# Annotated Walk-Through: A Nanobody Against TniB

The target is TniB protein from Burkholderiales, and the binder is a nanobody, numbered sequentially along the chain.

Target sequence: MISRYTPLEIPRWRESKGLRRLLAASERVLPLRKPSDFARREIVQFILSASGGLTVEISTMLNNAAELAIRNGDELIDMTHLEHVCRTTQ

Starting nanobody: QVQLVQSGGGLVQAGGSLRLSCAASVRISDFLFMGWYRQAPGKQRELVADIFYTGSTYYADSGKGRFTISRDNAKNTVYLQMNRLKPEDTAVYYCHAKEKGYLSGVAWGQGTQVTVSS

Structure prediction before any mutation:
């Protein structure tokens, strides 16, 4: 449990082992039947481009993509899900 | 502030073609995606097509097979080529662009009237 101090500018993720660990942890808590492999390069690069590296935007985007996959009966998240949720979030 | 300036609309006979253009005030590679919505009188605004920074494209069923979205990064411009136009395509067409940032907003162009006469 850490004390929450937010700087005036919120830090942004860059491509890193830390980001890949964050994405892997996020994947483990999603209720999907098959691994989506968020740590692969294609997904990491898209997530960073779409979210600007902000943690809250990454998690929101992934949760929305998971909801889409579940609604569609899909067993994992792929680039189609990620692009779709970006189109519909406005 | 991002500005999107549209051109290329007008009046055309059914079966004809038009190309819509949308020029951005910033590099279009800096957007997550750009594309086109349209709104006919008395109808809700609907997505027509978009193109992601990766080159991935999407087409709504109403224009699939007839419309082609493309981009020219050097000119900071996105195009919608509309072929075999029908009176049902009559609408105001709006360019839009989403900045990178999942929760960021969308910029809109001023709108371009397309009128297809029979």
């Amino acid at each position: 449990m850490i004390s929450r101090y937010t700087p005036l500018e919120i830090p942004r993720w860059r491509e890193s082992k830390g980001l890949r660990r964050l994405l892997a942890a996020s994947e483990r808590v999603l209720p999907l039947r098959k691994p989506s492999d968020f740590a692969r390069r294609e997904i990491v690069q898209f997530i960073l481009s779409a979210s600007g590296g902000l943690t809250v935007e990454i998690s929101t985007m992934l949760n929305n993509a998971a909801e889409l996959a579940i609604r569609n009966g899909d067993e994992l998240i792929d680039m189609t899900h990620l692009e779709h949720v970006c189109r519909t979030t406005q | 502030q991002v500005q999107l300036v549209q051109s290329g609309g007008g009046l055309v006979q059914a079966g004809g073609s038009l190309r819509l253009s949308c020029a951005a005030s910033v590099r279009i590679s800096d957007f997550l995606f750009m594309g086109w919505y349209r709104q006919a009188p008395g109808k809700q605004r609907e997505l027509v097509a978009d193109i992601f920074y990766t080159g991935s494209t999407y087409y709504a069923d109403s224009g699939k097979g007839r419309f082609t979205i493309s981009r020219d990064n050097a000119k900071n411009t996105v195009y919608l080529q509309m072929n075999r136009l029908k009176p049902e395509d009559t609408a105001v067409y709006y360019c839009h662009a989403k900045e990178k940032g999942y929760l960021s907003g969308v910029a809109w162009g001023q709108g371009t009237q397309v009128t297809v006469s029979s």

Every structure and every verdict on binding below is computed; none comes from an experiment.

## 1. Gly101 to Met, Leu103 to Asn

Both changes sit in CDR3. In the starting design, Gly101 shares a backbone-to-backbone hydrogen bond with the target's Ala50, and Leu103 packs against the target's Glu57.

The interaction between the target and the Gly101 to Met, Leu103 to Asn variant is predicted to suffer, so the starting design remains the incumbent. Neither new residue keeps a steady contact, and neighboring Tyr102 loses its backbone bonds to Ala50 and Glu57. A likely reason is that polar Asn replaces a greasy side chain, though the two changes can't be separated.

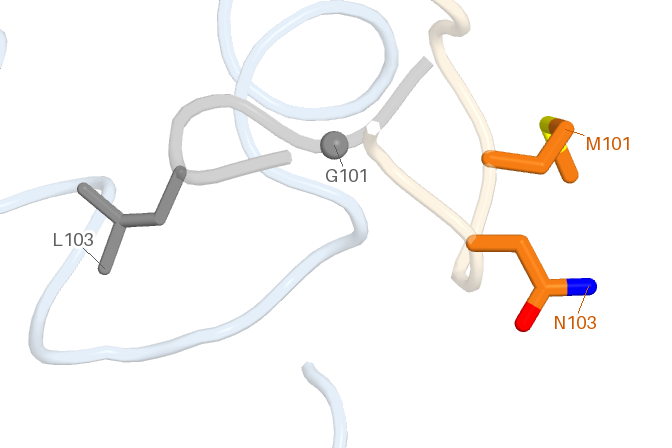
Gly101 to Met and Leu103 to Asn, with the old side chains in gray and the new ones in orange; no target residue (blue elsewhere) is close enough to be drawn. The close-ups each come from a single predicted structure, whose polar contacts are dashed; the description keeps to bonds found in a majority of the models.

## 2. Tyr58 to His, Ser104 to Thr

Tyr58, in CDR2, packs on the target's Arg87. Ser104, in CDR3, has no steady contact with the target.

For binding to the target, Tyr58 to His with Ser104 to Thr is predicted to be beneficial, and this design becomes the incumbent. His58 still packs on Arg87, Thr104 still touches nothing steadily, and Gly101 gains a backbone-to-backbone bond with the target's Ser49. These contacts only partly explain the gain, and neither change can claim it alone.

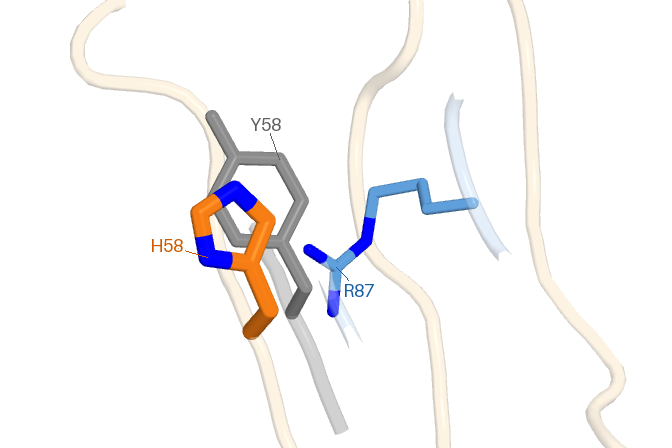
Tyr58 to His beside the target's Arg87.

## 3. His58 to Tyr, Tyr102 to Arg

The first change restores the original Tyr58 in place of a histidine that packs on Arg87. The second replaces Tyr102 in CDR3, which packs on the target's Leu54 and Glu57 and hydrogen-bonds to Glu57.

Verdict on this variant: a predicted equivalent binder. The incumbent stays. Tyr58 packs on Arg87 as the histidine did, while Arg102 merely grazes Ala50. Perhaps Tyr102's contacts matter little here, or one change offsets the other.

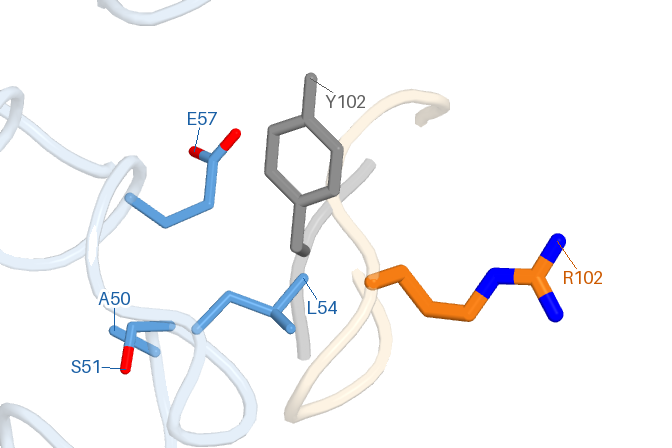
Tyr102 to Arg near the target's Ala50, Ser51, Leu54 and Glu57.

## 4. Leu32 to Met, Tyr53 to Arg

Leu32, in CDR1, packs on the target's Ser49, Ala50 and Cys86. Tyr53, in CDR2, packs on Phe46 and Ser49.

Leu32 to Met with Tyr53 to Arg is worth a look, because it is predicted to impair binding badly; the incumbent stands. Met32 reaches Phe46 but gives up Cys86. Arg53 hydrogen-bonds to Ser49 yet no longer packs on Phe46, and Lys100 and Gly101 both lose their contacts with Ser49. A charged, non-aromatic side chain is probably a poor partner for Phe46.

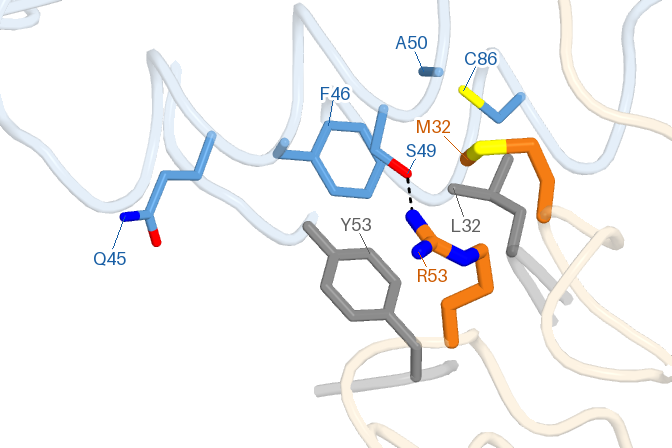
Leu32 to Met and Tyr53 to Arg near the target's Gln45, Phe46, Ser49, Ala50 and Cys86.

## 5. Phe33 to Leu, Gly105 to Ser

Phe33, in CDR1, packs on the target's Cys86 and Arg87. Gly105, in CDR3, has no steady contact.

This variant is thought to leave the binder better able to bind the target, and it becomes the incumbent. Leu33 touches Cys86 and Arg87 only lightly, and Ser105 touches nothing steadily. However, the side chain of the binder's Lys98 now hydrogen-bonds to the backbone of Cys86, Arg87 and Thr89. The smaller Leu33 may make room for that lysine, though the paired change leaves this uncertain.

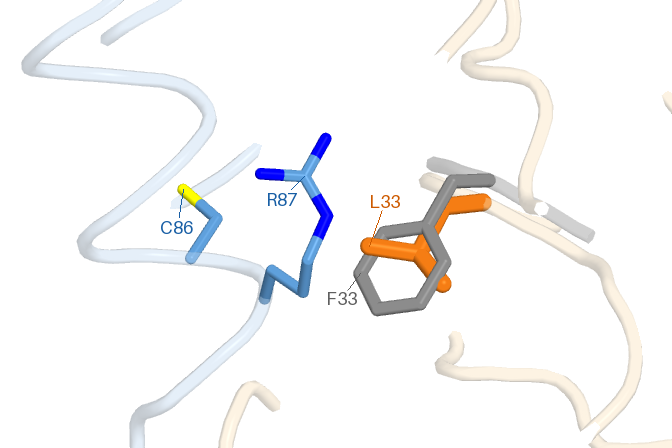
Phe33 to Leu beside the target's Cys86 and Arg87.

## 6. Leu32 to Met, Ser56 to Phe

Leu32 packs on Ser49, Ala50 and Cys86. Ser56, in CDR2, hydrogen-bonds to the target's Glu83.

For this variant, we'd expect binding to be weaker than the incumbent's, which is kept. Met32 holds the old contacts and adds Phe46, but Phe56 only skims Glu83. Lys98 also loses its bonds to the backbone of Cys86 and Arg87, packing on those residues instead. Phenylalanine's side chain cannot hydrogen-bond to Glu83, which may account for part of the loss.

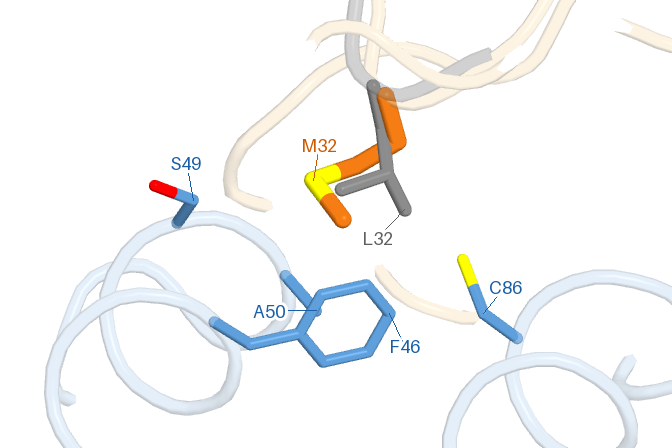
Leu32 to Met near the target's Phe46, Ser49, Ala50 and Cys86.

## 7. Leu32 to Phe, Ser56 to Tyr

The same two positions change again: Leu32, against Ser49, Ala50 and Cys86, and Ser56, bonded to Glu83.

The interaction between the target and this variant is predicted to suffer severely, and the incumbent holds. The modelled pose is too uncertain to say what Phe32 or Tyr56 touches, so the contacts offer no explanation.

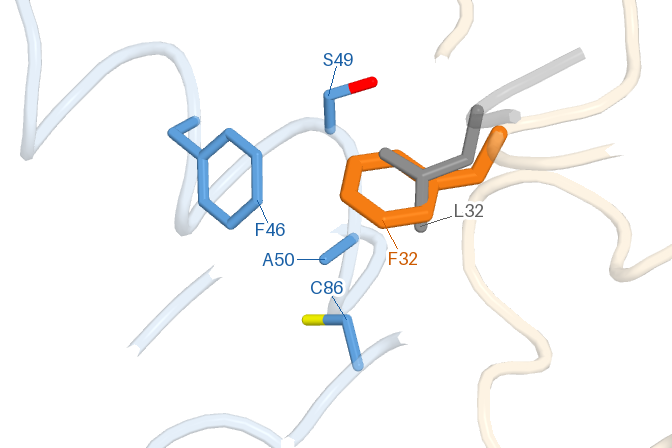
Leu32 to Phe near the target's Phe46, Ser49, Ala50 and Cys86.

## 8. Asp50 to Pro, Tyr53 to Leu

Asp50, in CDR2, packs on Arg87 and forms a salt bridge with it. Tyr53 packs on Phe46 and Ser49 and hydrogen-bonds to Ser49.

For binding to the target, this pair of changes is predicted to be strongly detrimental, so the incumbent remains. The binder settles in a different pose, with Pro50 against the target's Pro31 and Leu53 without a steady contact. Uncharged proline cannot pair with Arg87, a plausible cause of the shift.

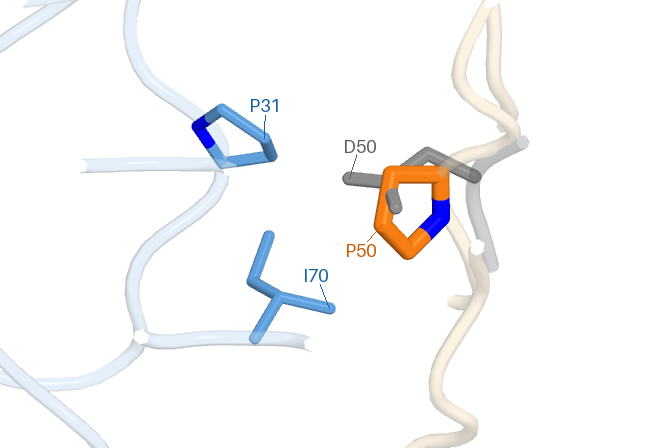
Asp50 to Pro near the target's Pro31 and Ile70.

## 9. Leu32 to Gly, Ser56 to Tyr

Leu32 again gives up its place against Ser49, Ala50 and Cys86, this time to the smallest residue, and Ser56, bonded to Glu83, again becomes tyrosine.

Verdict: a much impaired binder, by prediction, and the incumbent is unchanged. As with Phe32 and Tyr56, no reliable pose emerges. Tyr56 is common to both designs, but neither tests it alone.

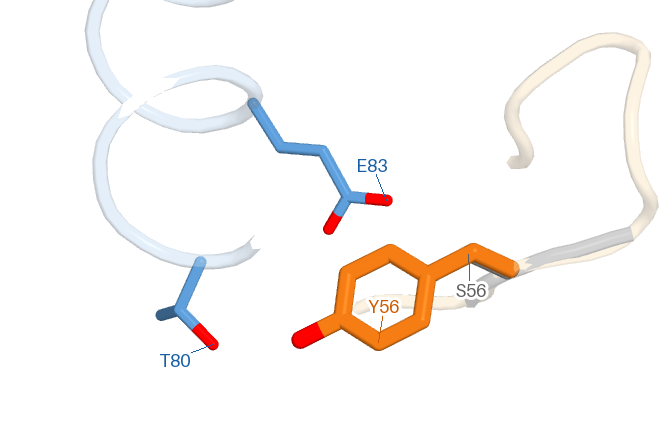
Ser56 to Tyr near the target's Thr80 and Glu83.

## 10. Thr54 to Glu, Lys100 to Leu

Thr54, in CDR2, lightly touches Glu83. Lys100, in CDR3, packs on Ser49.

Thr54 to Glu with Lys100 to Leu is worth a look, because it is predicted to impair binding greatly; the incumbent stays. Leu100 still packs on Ser49, but Glu54 sits close to Glu83. Elsewhere, Leu32 loses Ser49, Lys98 loses its bond to the backbone of Arg87, and Gly101 loses Ala50. Repulsion between the two negative charges is a likely contributor.

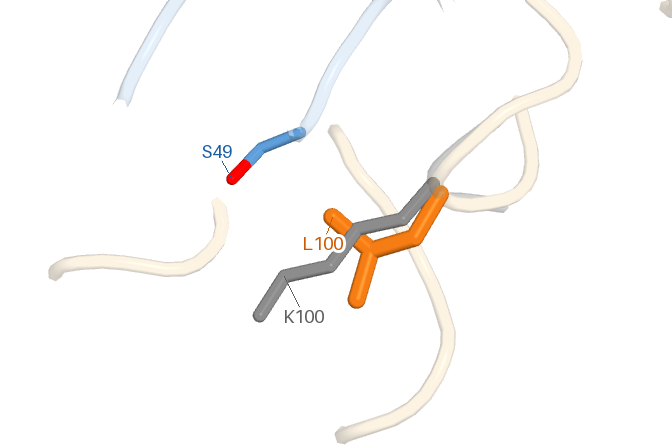
Lys100 to Leu beside the target's Ser49.

## 11. Leu103 to His, Thr104 to Leu

In the incumbent, Leu103 packs on Ala50, Met61, Cys86 and Thr89, and Thr104 packs on the target's Gln90.

This variant is thought to leave the binder less able to bind the target, so the incumbent is retained. His103 makes no steady contact and Leu104 just brushes Ala50, although Tyr102 now packs on Glu57. Histidine is more polar than leucine and probably suits the largely nonpolar patch less well.

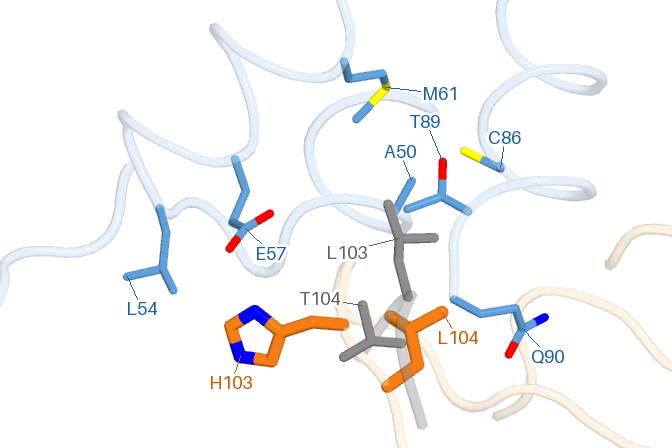
Leu103 to His and Thr104 to Leu near the target's Ala50, Leu54, Glu57, Met61, Cys86, Thr89 and Gln90.

## 12. Asp50 to Gln, His58 to Arg

Both residues face Arg87: Asp50 packs on it and forms a salt bridge, and His58 packs on it.

For this variant, we'd expect binding to be far weaker than the incumbent's, which carries on. The pose is too unsure for contacts to be read. Still, the changes remove a negative charge and add a positive one where the target presents arginine, so charge is a reasonable suspect.

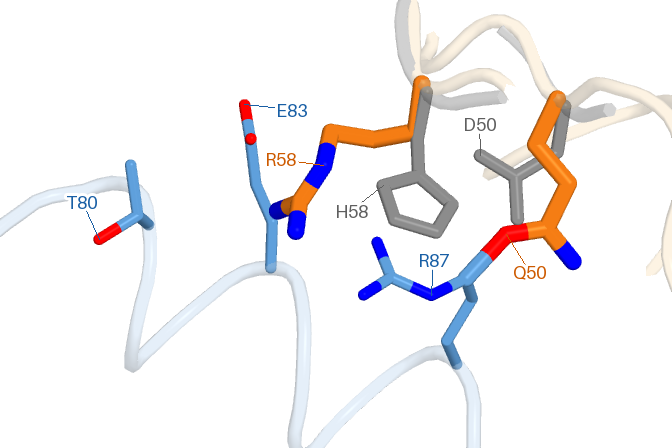
Asp50 to Gln and His58 to Arg near the target's Thr80, Glu83 and Arg87.

## 13. Phe52 to His, Leu103 to Val

Phe52, in CDR2, packs on Phe46, Glu83 and Cys86. Leu103 packs on Ala50, Met61, Cys86 and Thr89.

The interaction between the target and this variant is predicted to suffer heavily, leaving the incumbent in place. Again, no dependable pose shows what the new residues do. Both changes trim nonpolar surface, which may be the trouble.

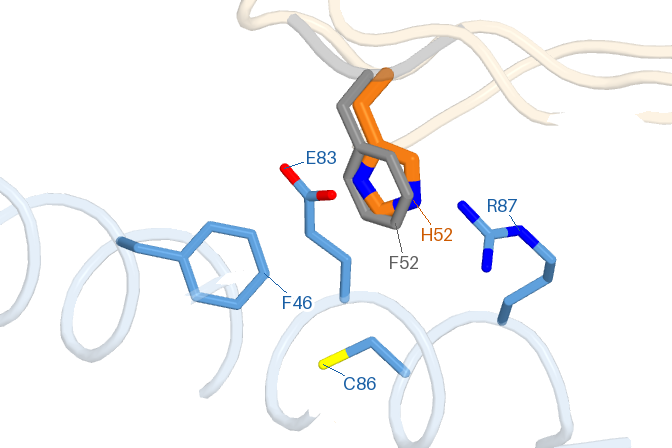
Phe52 to His near the target's Phe46, Glu83, Cys86 and Arg87.

## 14. Leu33 to Phe, His58 to Tyr

Both changes restore original residues. Leu33 lightly touches Cys86 and Arg87, and His58 packs on Arg87.

For binding to the target, the pair is predicted to be highly detrimental, and the incumbent stays. Phe33 packs on Cys86 and Arg87, and Tyr58 packs on Arg87, yet Lys98 loses all three of its hydrogen bonds to the target's backbone. The bulk of Phe33 may displace the lysine, consistent with the bonds that appeared alongside Leu33.

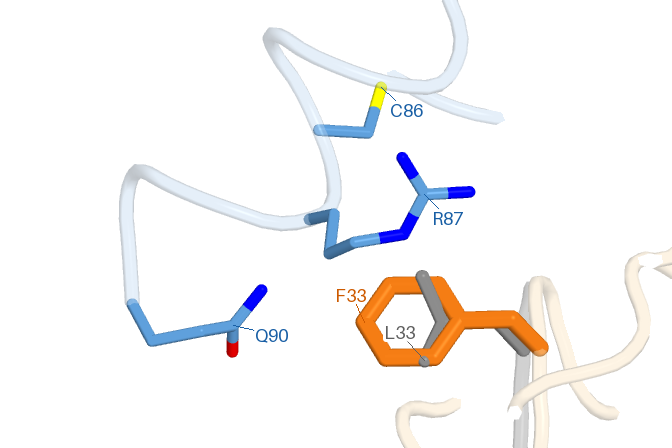
Leu33 to Phe near the target's Cys86, Arg87 and Gln90.

## 15. Tyr53 to Gln, Gly101 to Asn

Tyr53 packs on Phe46 and Ser49 and hydrogen-bonds to Ser49. Gly101 shares backbone-to-backbone bonds with Ser49 and Ala50.

Verdict: a far poorer binder, by prediction, and the incumbent is kept. Gln53 retains the bond to Ser49 but not the packing, and Asn101 retains only the bond with Ala50. Lys98 also loses its bond to the backbone of Arg87. Glutamine lacks the aromatic ring that lies against Phe46, which probably hurts.

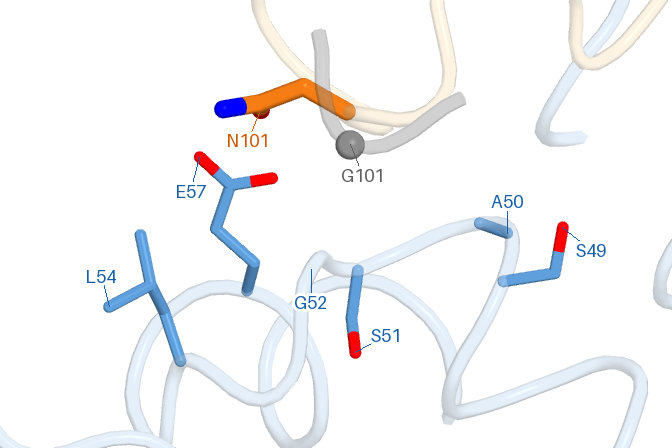
Gly101 to Asn near the target's Ser49, Ala50, Ser51, Gly52, Leu54 and Glu57.

## 16. Asp50 to Tyr, Leu103 to Glu

Asp50 holds its salt bridge with Arg87, and Leu103 packs on Ala50, Met61, Cys86 and Thr89.

Asp50 to Tyr with Leu103 to Glu is worth a look, because it is predicted to impair binding sharply; the incumbent survives. The pose shifts: Tyr50 packs on the target's Thr88, Glu103 finds no steady partner, and Leu47 and His58 both lose Arg87. Losing the charge partner for Arg87 while placing a charge at a nonpolar patch likely explains much of this.

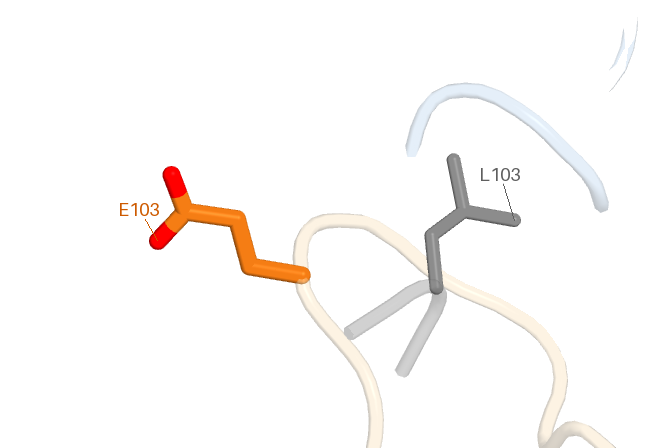
Leu103 to Glu, with no target residue close enough to be drawn.

## 17. Leu33 to His, Ser56 to Arg

Leu33 lightly touches Cys86 and Arg87, and Ser56 hydrogen-bonds to Glu83.

This variant is thought to leave the binder less able to bind the target, and the incumbent stands. Arg56 packs on Glu83 and forms a salt bridge with it, and the side chain of His33 hydrogen-bonds to the backbone of Cys86. But Lys98 loses all three of its backbone bonds, a cost the new contacts apparently don't repay.

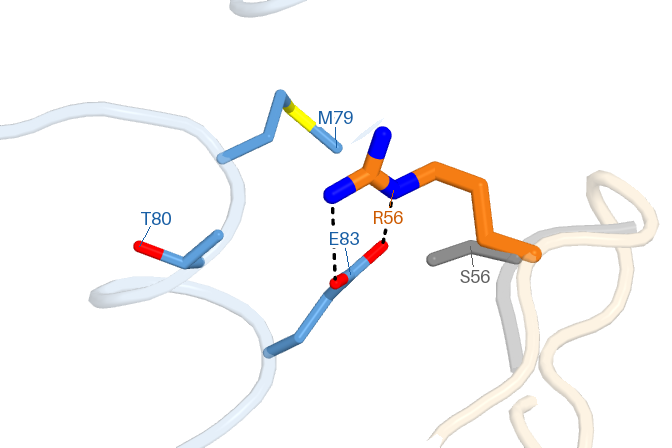
Ser56 to Arg near the target's Met79, Thr80 and Glu83.

## The final design

The best design overall is the one carrying Phe33 to Leu, Tyr58 to His, Ser104 to Thr and Gly105 to Ser. It is predicted to bind far better than the starting nanobody.

Final nanobody: QVQLVQSGGGLVQAGGSLRLSCAASVRISDFLLMGWYRQAPGKQRELVADIFYTGSTHYADSGKGRFTISRDNAKNTVYLQMNRLKPEDTAVYYCHAKEKGYLTSVAWGQGTQVTVSS

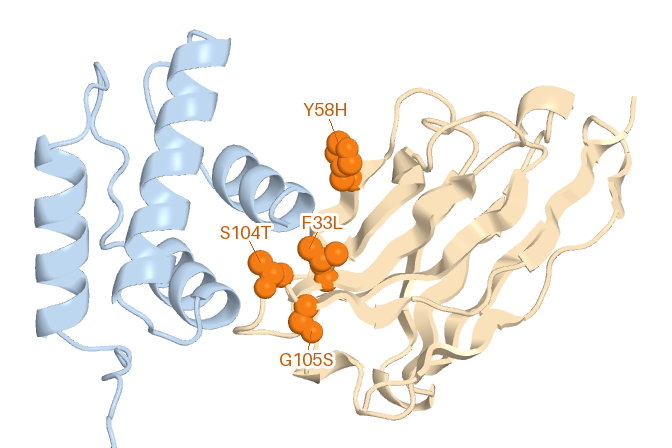
The whole final complex, with the target in pale blue, the binder in pale orange, and the side chains that differ from the start as orange spheres.

## What this target wants from a binder

The predictions favor a negative charge at position 50, facing the target's Arg87; proline, glutamine and tyrosine there all came with large predicted losses. Beside it, position 58 can be histidine or tyrosine, since both pack on Arg87, while arginine is a poor bet.

They also favor aromatic side chains at 52 and 53, near Phe46, and leucine at 32 and 103, against the surface that includes Ala50 and Cys86. No substitute tried at these four positions did better. Glycine at 101 keeps its backbone bonds with Ser49 and Ala50.

At 33, a modest leucine looks better than phenylalanine or histidine, apparently because it lets Lys98 reach the target's backbone. Lys98 itself was never changed, so its worth is inferred. Small, polar Ser56 suits Glu83 better than the aromatics or arginine tried there. Tyr102 seems more open to change.

What to avoid, then, is negative charge near Glu83, polar or charged residues at 103, and bulk that costs Lys98 its bonds. Because every design paired two changes, these remain leanings to test one change at a time.